A site built from exposed β-strands poses a double problem: a binder must find partners for backbone polar groups while accommodating the acidic, basic and aliphatic side chains around them. In this case the site belonged to a TusA-like sulfurtransferase from Gammaproteobacteria, and the binder was a nanobody. All structures and effects of mutation were computed, not measured.

Target: MTDQSEASQEVHQIDAVGLVCPLPILRFKKRIQGLPSGTQVEFLADDPTGRRDLQALCEITGHRIEWIREEGAGVIRYRICLA

Starting nanobody: EVQLLESGGGEVQPGGSLRLSCAASGFTLGIYEMSWYRQAPGKQREWVSTIKSDGSTGYAESVKGRFTISRDNAKNTLYLQMSSLRAEDTAVYYCAALVNIGYDSSSGTYRYRQYWGQGTLVTVKP

Predicted structure:
């Protein structure tokens, strides 16, 4: 389904700041259930071990991390296109 | 209808400066998170800078100290002042707005609409 405008897209934000392994990944998995392929997600987490786990999950599932933004205070924002 | 219009791109020599502008219409720019992104040929779009509604700013490490994001709420316009430009800064620069549109109870997520401008090309000659 093509967007009504190529100049915009809907983004779902999943806030996992304050959670530690394995909870950020579990929240991510739960919150993306039922979202269609191509959905843009912004995932926020500050777990120092979580980047590697998220990257591994995305490699397995086909979700694509489009960019990573370090926001300070240890918070990382990931932009992910769901498979 | 939300629109973002970038301008100010062009060719510059290394070490030069440009100011990019993004005129917003259809929403009040100053109450949302506004960002600049860029995309070089053959690369993924990457974050450059953000100004949040509270005025706090953030920058990608590759541009810190050289680029300054700002806005003029009276003109509903976002700016990116670029200085000390390098060949690796060559890219199409995009203005982006992240506008809260509600809560999705079925997925348990907060929903935003990300708006993009058409982009303005910045070329830094080698």
């Amino acid at each position: 389904m093509t967007d009504q405008s190529e100049a915009s897209q809907e983004v779902h934000q999943i806030d996992a700041v304050g959670l530690v392994c394995p909870l950020p990944i579990l929240r991510f998995k739960k919150r993306i259930q039922g979202l269609p392929s191509g959905t843009q997600v912004e995932f926020l987490a500050d777990d120092p071990t979580g980047r590697r786990d998220l990257q591994a999950l995305c490699e397995i599932t086909g979700h694509r991390i489009e960019w990573i933004r370090e926001e300070g205070a240890g918070v990382i924002r990931y932009r992910i296109c769901l498979a | 209808e939300v629109q973002l219009l970038e301008s100010g791109g062009g060719e510059v020599q290394p070490g030069g400066s440009l100011r990019l502008s993004c005129a917003a219409s259809g929403f009040t720019l100053g109450i949302y998170e506004m960002s600049w992104y860029r995309q070089a040929p053959g690369k993924q779009r990457e974050w450059v800078s953000t100004i949040k509604s509270d005025g706090s700013t953030g920058y990608a490490e590759s541009v810190k100290g050289r680029f300054t994001i700002s806005r003029d709420n009276a003109k509903n316009t976002l700016y990116l002042q670029m200085s000390s430009l390098r060949a690796e800064d060559t890219a199409v620069y995009y203005c982006a707005a992240l506008v809260n549109i509600g809560y999705d109870s079925s997925s348990g997520t907060y929903r935003y609409r990300q708006y993009w401008g058409q982009g303005t090309l910045v070329t830094v000659k080698p």

Residues are numbered sequentially along each chain, not by an antibody convention. In the starting model, CDR3 residues Y110, Y112 and Q114 paired backbone to backbone with target Q13, V11 and Q9. Nearby, binder E33 formed salt bridges with target R69 and R77, and binder K52 with target E71. Each trial mutated the best nanobody so far, called the parent sequence.

## Trial 1: The paired strand

With Y110R+R111I+Q114E, the binder was expected to bind more tightly, and this became the parent sequence. The backbone pairing persisted, while E114 replaced a hydrogen bond to target R79 with a salt bridge, despite lying near target E42. I111 packed against target E10 and H12, and binder R113 took over the salt bridge to E10. Better charge pairing may have contributed, although no mutation was tested alone.

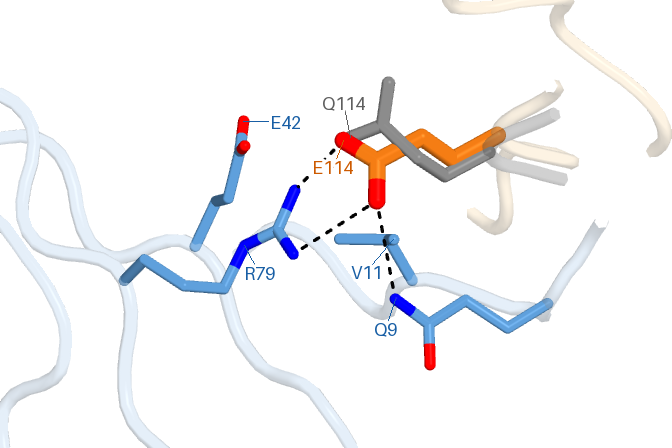
Q114E beside target Q9, V11, E42 and R79, with the old side chain gray, the new one orange and target residues blue. Only one of the repeated predictions is pictured each time, with dashes for its possible hydrogen bonds; the discussion ignores those that don't recur across predictions.

## Trial 2: Positions 110 to 112

The R110Y+I111F+Y112D change seemed to hurt predicted binding severely. No reliable pose emerged, so the new contacts were unknown. Tyrosine at 110 had been tolerated at the start, which cast more suspicion on placing a ring beside target E10 and H12, or on replacing the ring against target Q13 with a carboxylate.

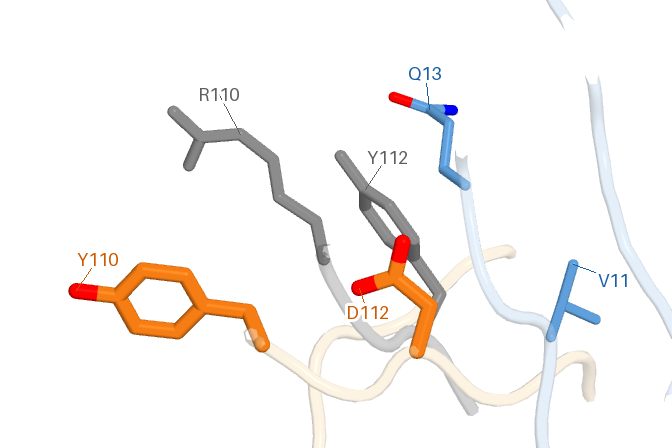
R110Y and Y112D laid onto the earlier pose, beside target V11 and Q13.

## Trial 3: Positions 107 and 113

With S107Q+R113Y, computed binding came out far weaker than for the parent sequence. S107 had rested against target L35, while R113 had touched target S8 and Q9 and paired with E10. The variant could not be placed with confidence. Removing that salt bridge was a plausible but unisolated cause.

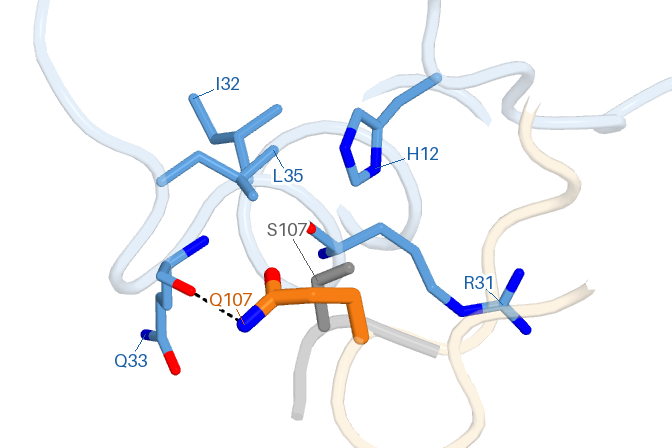
S107Q near target H12, R31, I32, Q33 and L35.

## Trial 4: Larger side chains in CDR3

With L98Y+I101R+G108Y, the binder was expected to bind less tightly. L98 had grazed target V11, E42 and R77, whereas tyrosine grazed only E42. R101 gave up the isoleucine's packing against target E10 and found no stable partner. Y108 kept a backbone hydrogen bond to target R31 and added packing there, apparently without compensating.

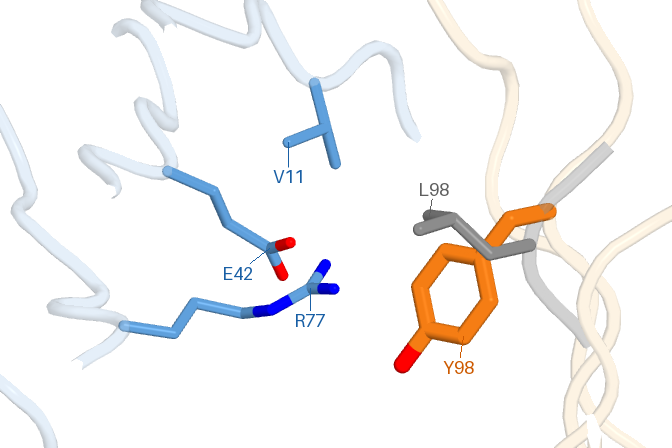
L98Y beside target V11, E42 and R77.

## Trial 5: A tyrosine in CDR1

The Y32S change seemed to help predicted binding and was carried forward. Neither residue made lasting contact with the target. Elsewhere, binder W47 gained packing against target E71, and binder E33 lost its salt bridge to target R69. These shifts did not clearly explain the gain.

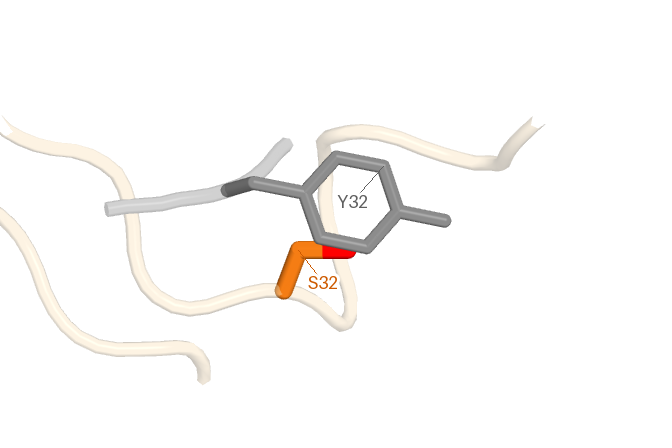
Y32S, with no target residue close enough to draw.

## Trial 6: Aromatics at 110 and 114

With R110F+E114W, modelled binding came out weaker than for the parent sequence. Both positions kept their backbone pairing. W114 hydrogen-bonded to target E42, but the salt bridge to target R79 disappeared, as did the packing of binder L98 against target V11. These losses may have outweighed relief from the repulsion between the two glutamates.

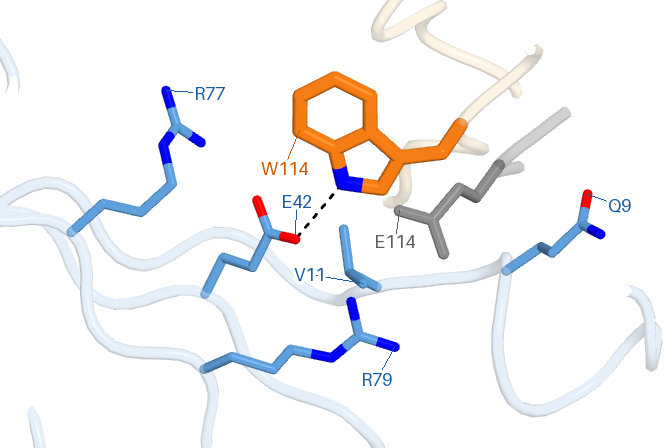
E114W among target Q9, V11, E42, R77 and R79.

## Trial 7: Positions 30 and 107

With G30S+S107D, tighter binding was expected, and both mutations entered the parent sequence. Position 30 had no steady target contact before or after. Residue 107 left target L35 to lie against R31 on a target helix, taking over a backbone hydrogen bond from binder G108. An acid should suit an arginine neighbor, but no salt bridge appeared, and G30S may also have contributed.

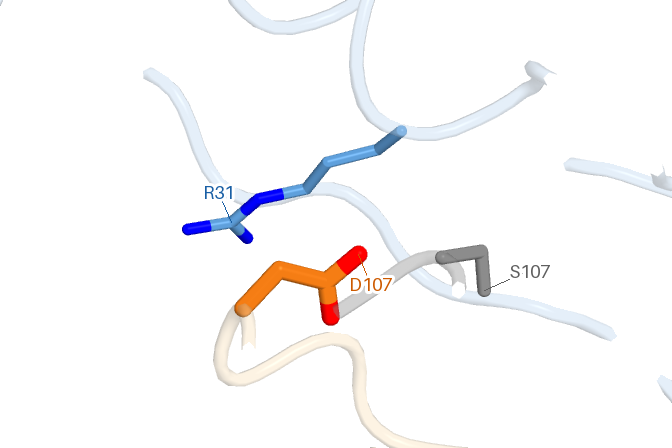
S107D beside target R31, with the old binder laid onto the new pose.

## Trial 8: Two carboxylates

The E33D+D107N change seemed to hurt greatly in the prediction. The shorter D33 kept the salt bridge to target R77 but lost a hydrogen bond to target Q13. Neutral N107 traded packing on target R31 for L35 and bonded to the backbone of target R31 and Q33. Other contacts formed, but binder L98 and Y115 left target V11 and S8, suggesting that these conservative substitutions had disturbed the wider fit.

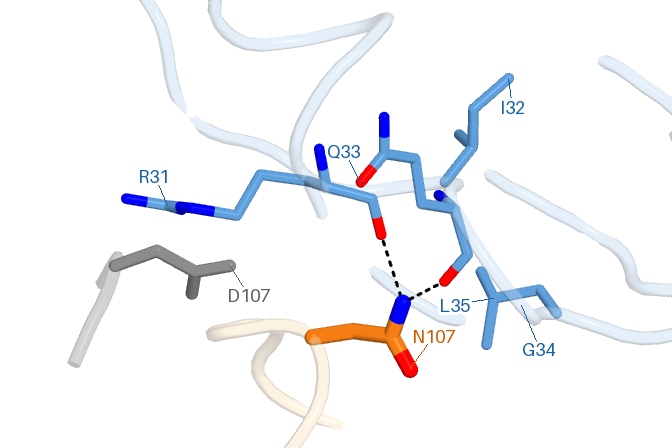
D107N near target R31, I32, Q33, G34 and L35, with the old binder laid onto the new pose.

## Trial 9: Both ends of CDR3

With L98K+R113K+E114Y, predicted binding came out far weaker than for the parent sequence, and no dependable pose was found. The mutations put a charge where leucine had met target V11, altered the partner of target E10 and removed the acid paired with target R79. Any of these could have been costly.

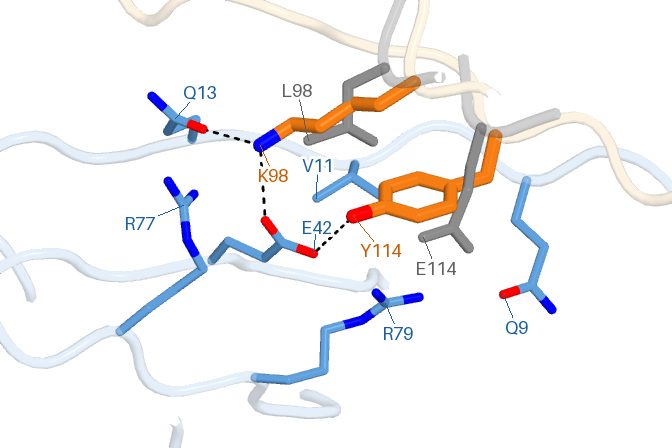
E114Y and L98K near target Q9, V11, Q13, E42, R77 and R79.

## Trial 10: A lysine in CDR2

With K52F, the binder was expected to bind less tightly. The lysine had formed a salt bridge with target E71 while lying near target R77, whereas phenylalanine merely packed against E71. The ion pair was apparently worth the nearby repulsion.

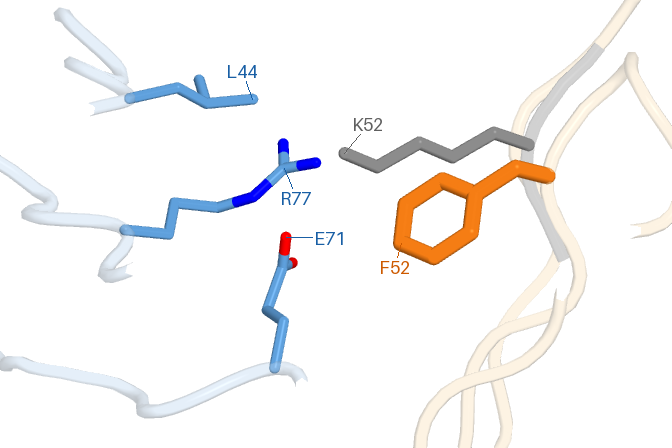
K52F beside target L44, E71 and R77.

## Trial 11: Positions 107 and 112

The D107E+Y112L change seemed to hurt computed binding. L112 preserved the backbone bond to target V11 and the packing against target Q13. E107 kept its backbone bond to target R31 but no longer packed there, and binder T109 left target H12 to hydrogen-bond with R31. Side-chain shape probably mattered at one or both positions, since charge was unchanged.

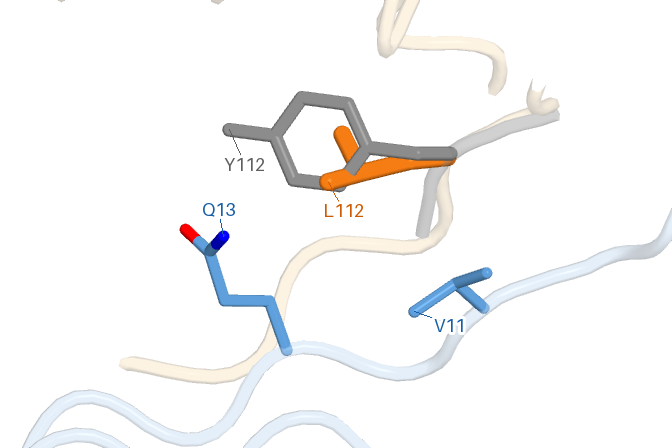
Y112L beside target V11 and Q13.

## Trial 12: Position 33 alone

With E33S, modelled binding came out far weaker than for the parent sequence. Glutamate had reached both target Q13 and R77, while serine held neither. Together with trial 8, this suggested a need for both charge and reach, although E33D was never tested alone.

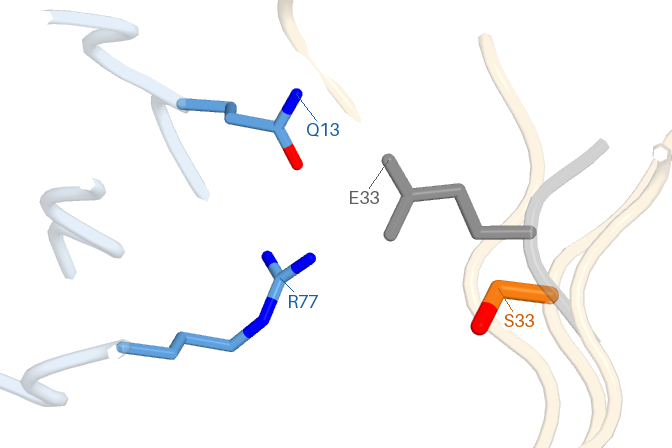
E33S near target Q13 and R77.

## Trial 13: A leucine in CDR1

With L29S, the binder was expected to bind about as tightly, and the parent sequence was retained. Neither residue steadily touched the target. Other contacts shifted, perhaps offsetting one another: binder E33, for example, regained its salt bridge to target R69 but lost its bond to target Q13.

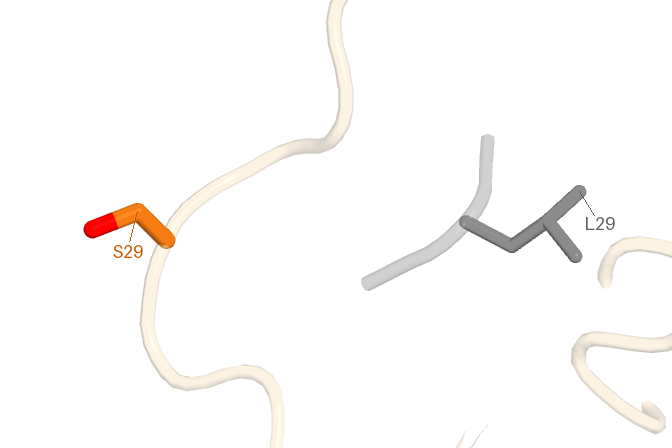
L29S, with the old binder laid onto the new pose and no target residue close enough to draw.

## Trial 14: The end of CDR3

The E114S+Y115Q change seemed to hurt predicted binding. S114 kept the backbone pairing with target Q9 and added a hydrogen bond there, but lost the salt bridge to target R79. Q115 only brushed target S8, where tyrosine had packed. As in trial 6, the result was consistent with a preference for an acid at 114.

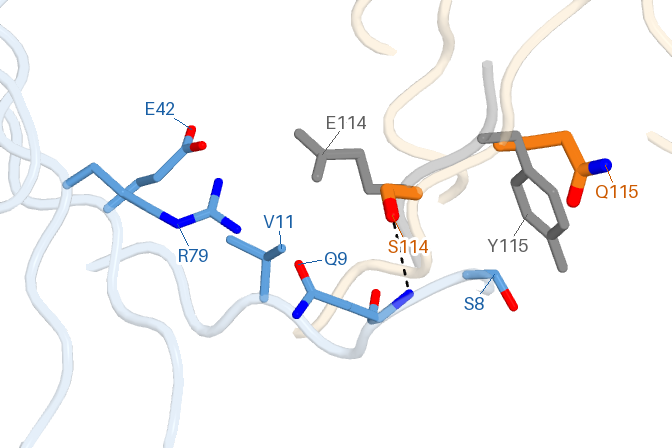
E114S and Y115Q near target S8, Q9, V11, E42 and R79.

## Trial 15: Position 111 alone

With I111Y, computed binding came out far weaker than for the parent sequence. Tyrosine kept contact with target H12 but not E10, and binder T109 also lost its packing against H12. A ring probably fitted this space poorly, which might also bear on I111F in trial 2.

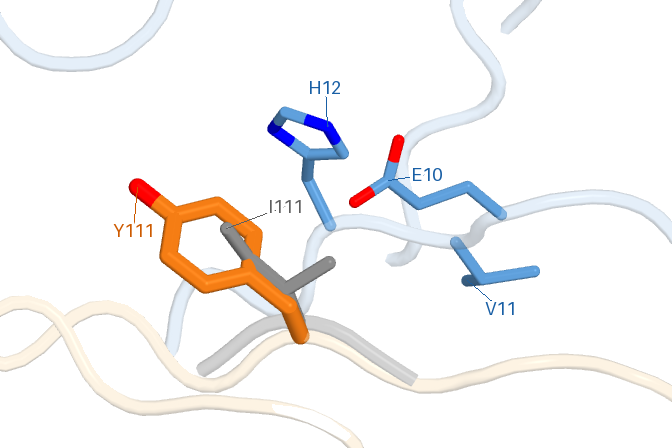
I111Y beside target E10, V11 and H12.

## Trial 16: A proline in CDR3

With N100P, the binder was expected to bind more tightly, and the mutation was kept. Neither residue had a stable target partner, so the contacts offered no explanation. Proline may have restrained the loop in a suitable conformation.

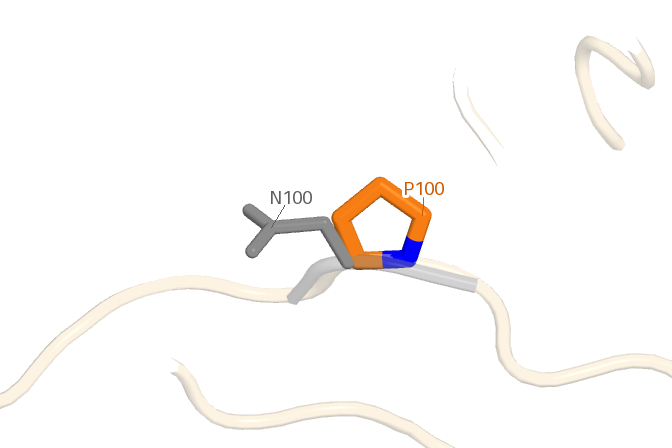
N100P, with no target residue close enough to draw.

## What the site favored

The best design carried G30S+Y32S+N100P+S107D+Y110R+R111I+Q114E. It had a confidently modelled interface and was predicted to bind far more tightly than the starting nanobody.

Best design: EVQLLESGGGEVQPGGSLRLSCAASGFTLSISEMSWYRQAPGKQREWVSTIKSDGSTGYAESVKGRFTISRDNAKNTLYLQMSSLRAEDTAVYYCAALVPIGYDSSDGTRIYREYWGQGTLVTVKP

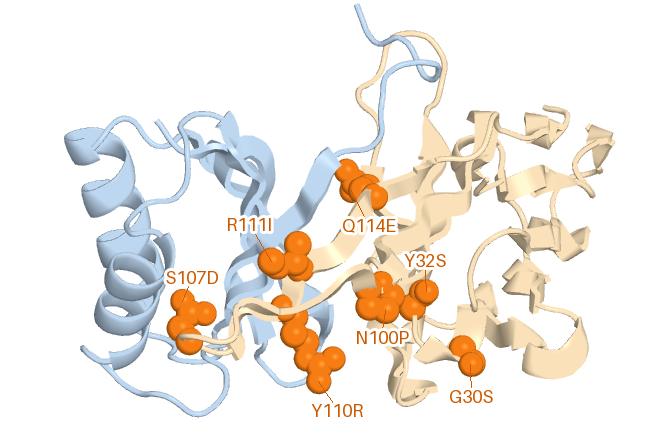
The final complex, with the target pale blue, the binder pale orange and side chains that differ from the start as orange spheres.

The predictions favored a CDR3 strand paired through binder positions 110, 112 and 114 with target Q13, V11 and Q9, surrounded by complementary charges. Single mutations supported glutamate at 33, reaching target R77 and Q13, and lysine at 52, facing target E71. Combined mutations pointed less firmly to arginine at 113 for target E10, glutamate at 114 for target R79 and aspartate at 107 against target R31.

For packing, the models preferred isoleucine to tyrosine at binder position 111, and the best design retained L98, I101, Y112 and Y115. Serine at 32 and proline at 100 were favored without steady target contact. The predictions argued against an aromatic ring at 111 and against trading salt bridges for neutral contacts, even where the trade removed a like-charge repulsion and left the backbone pairing intact.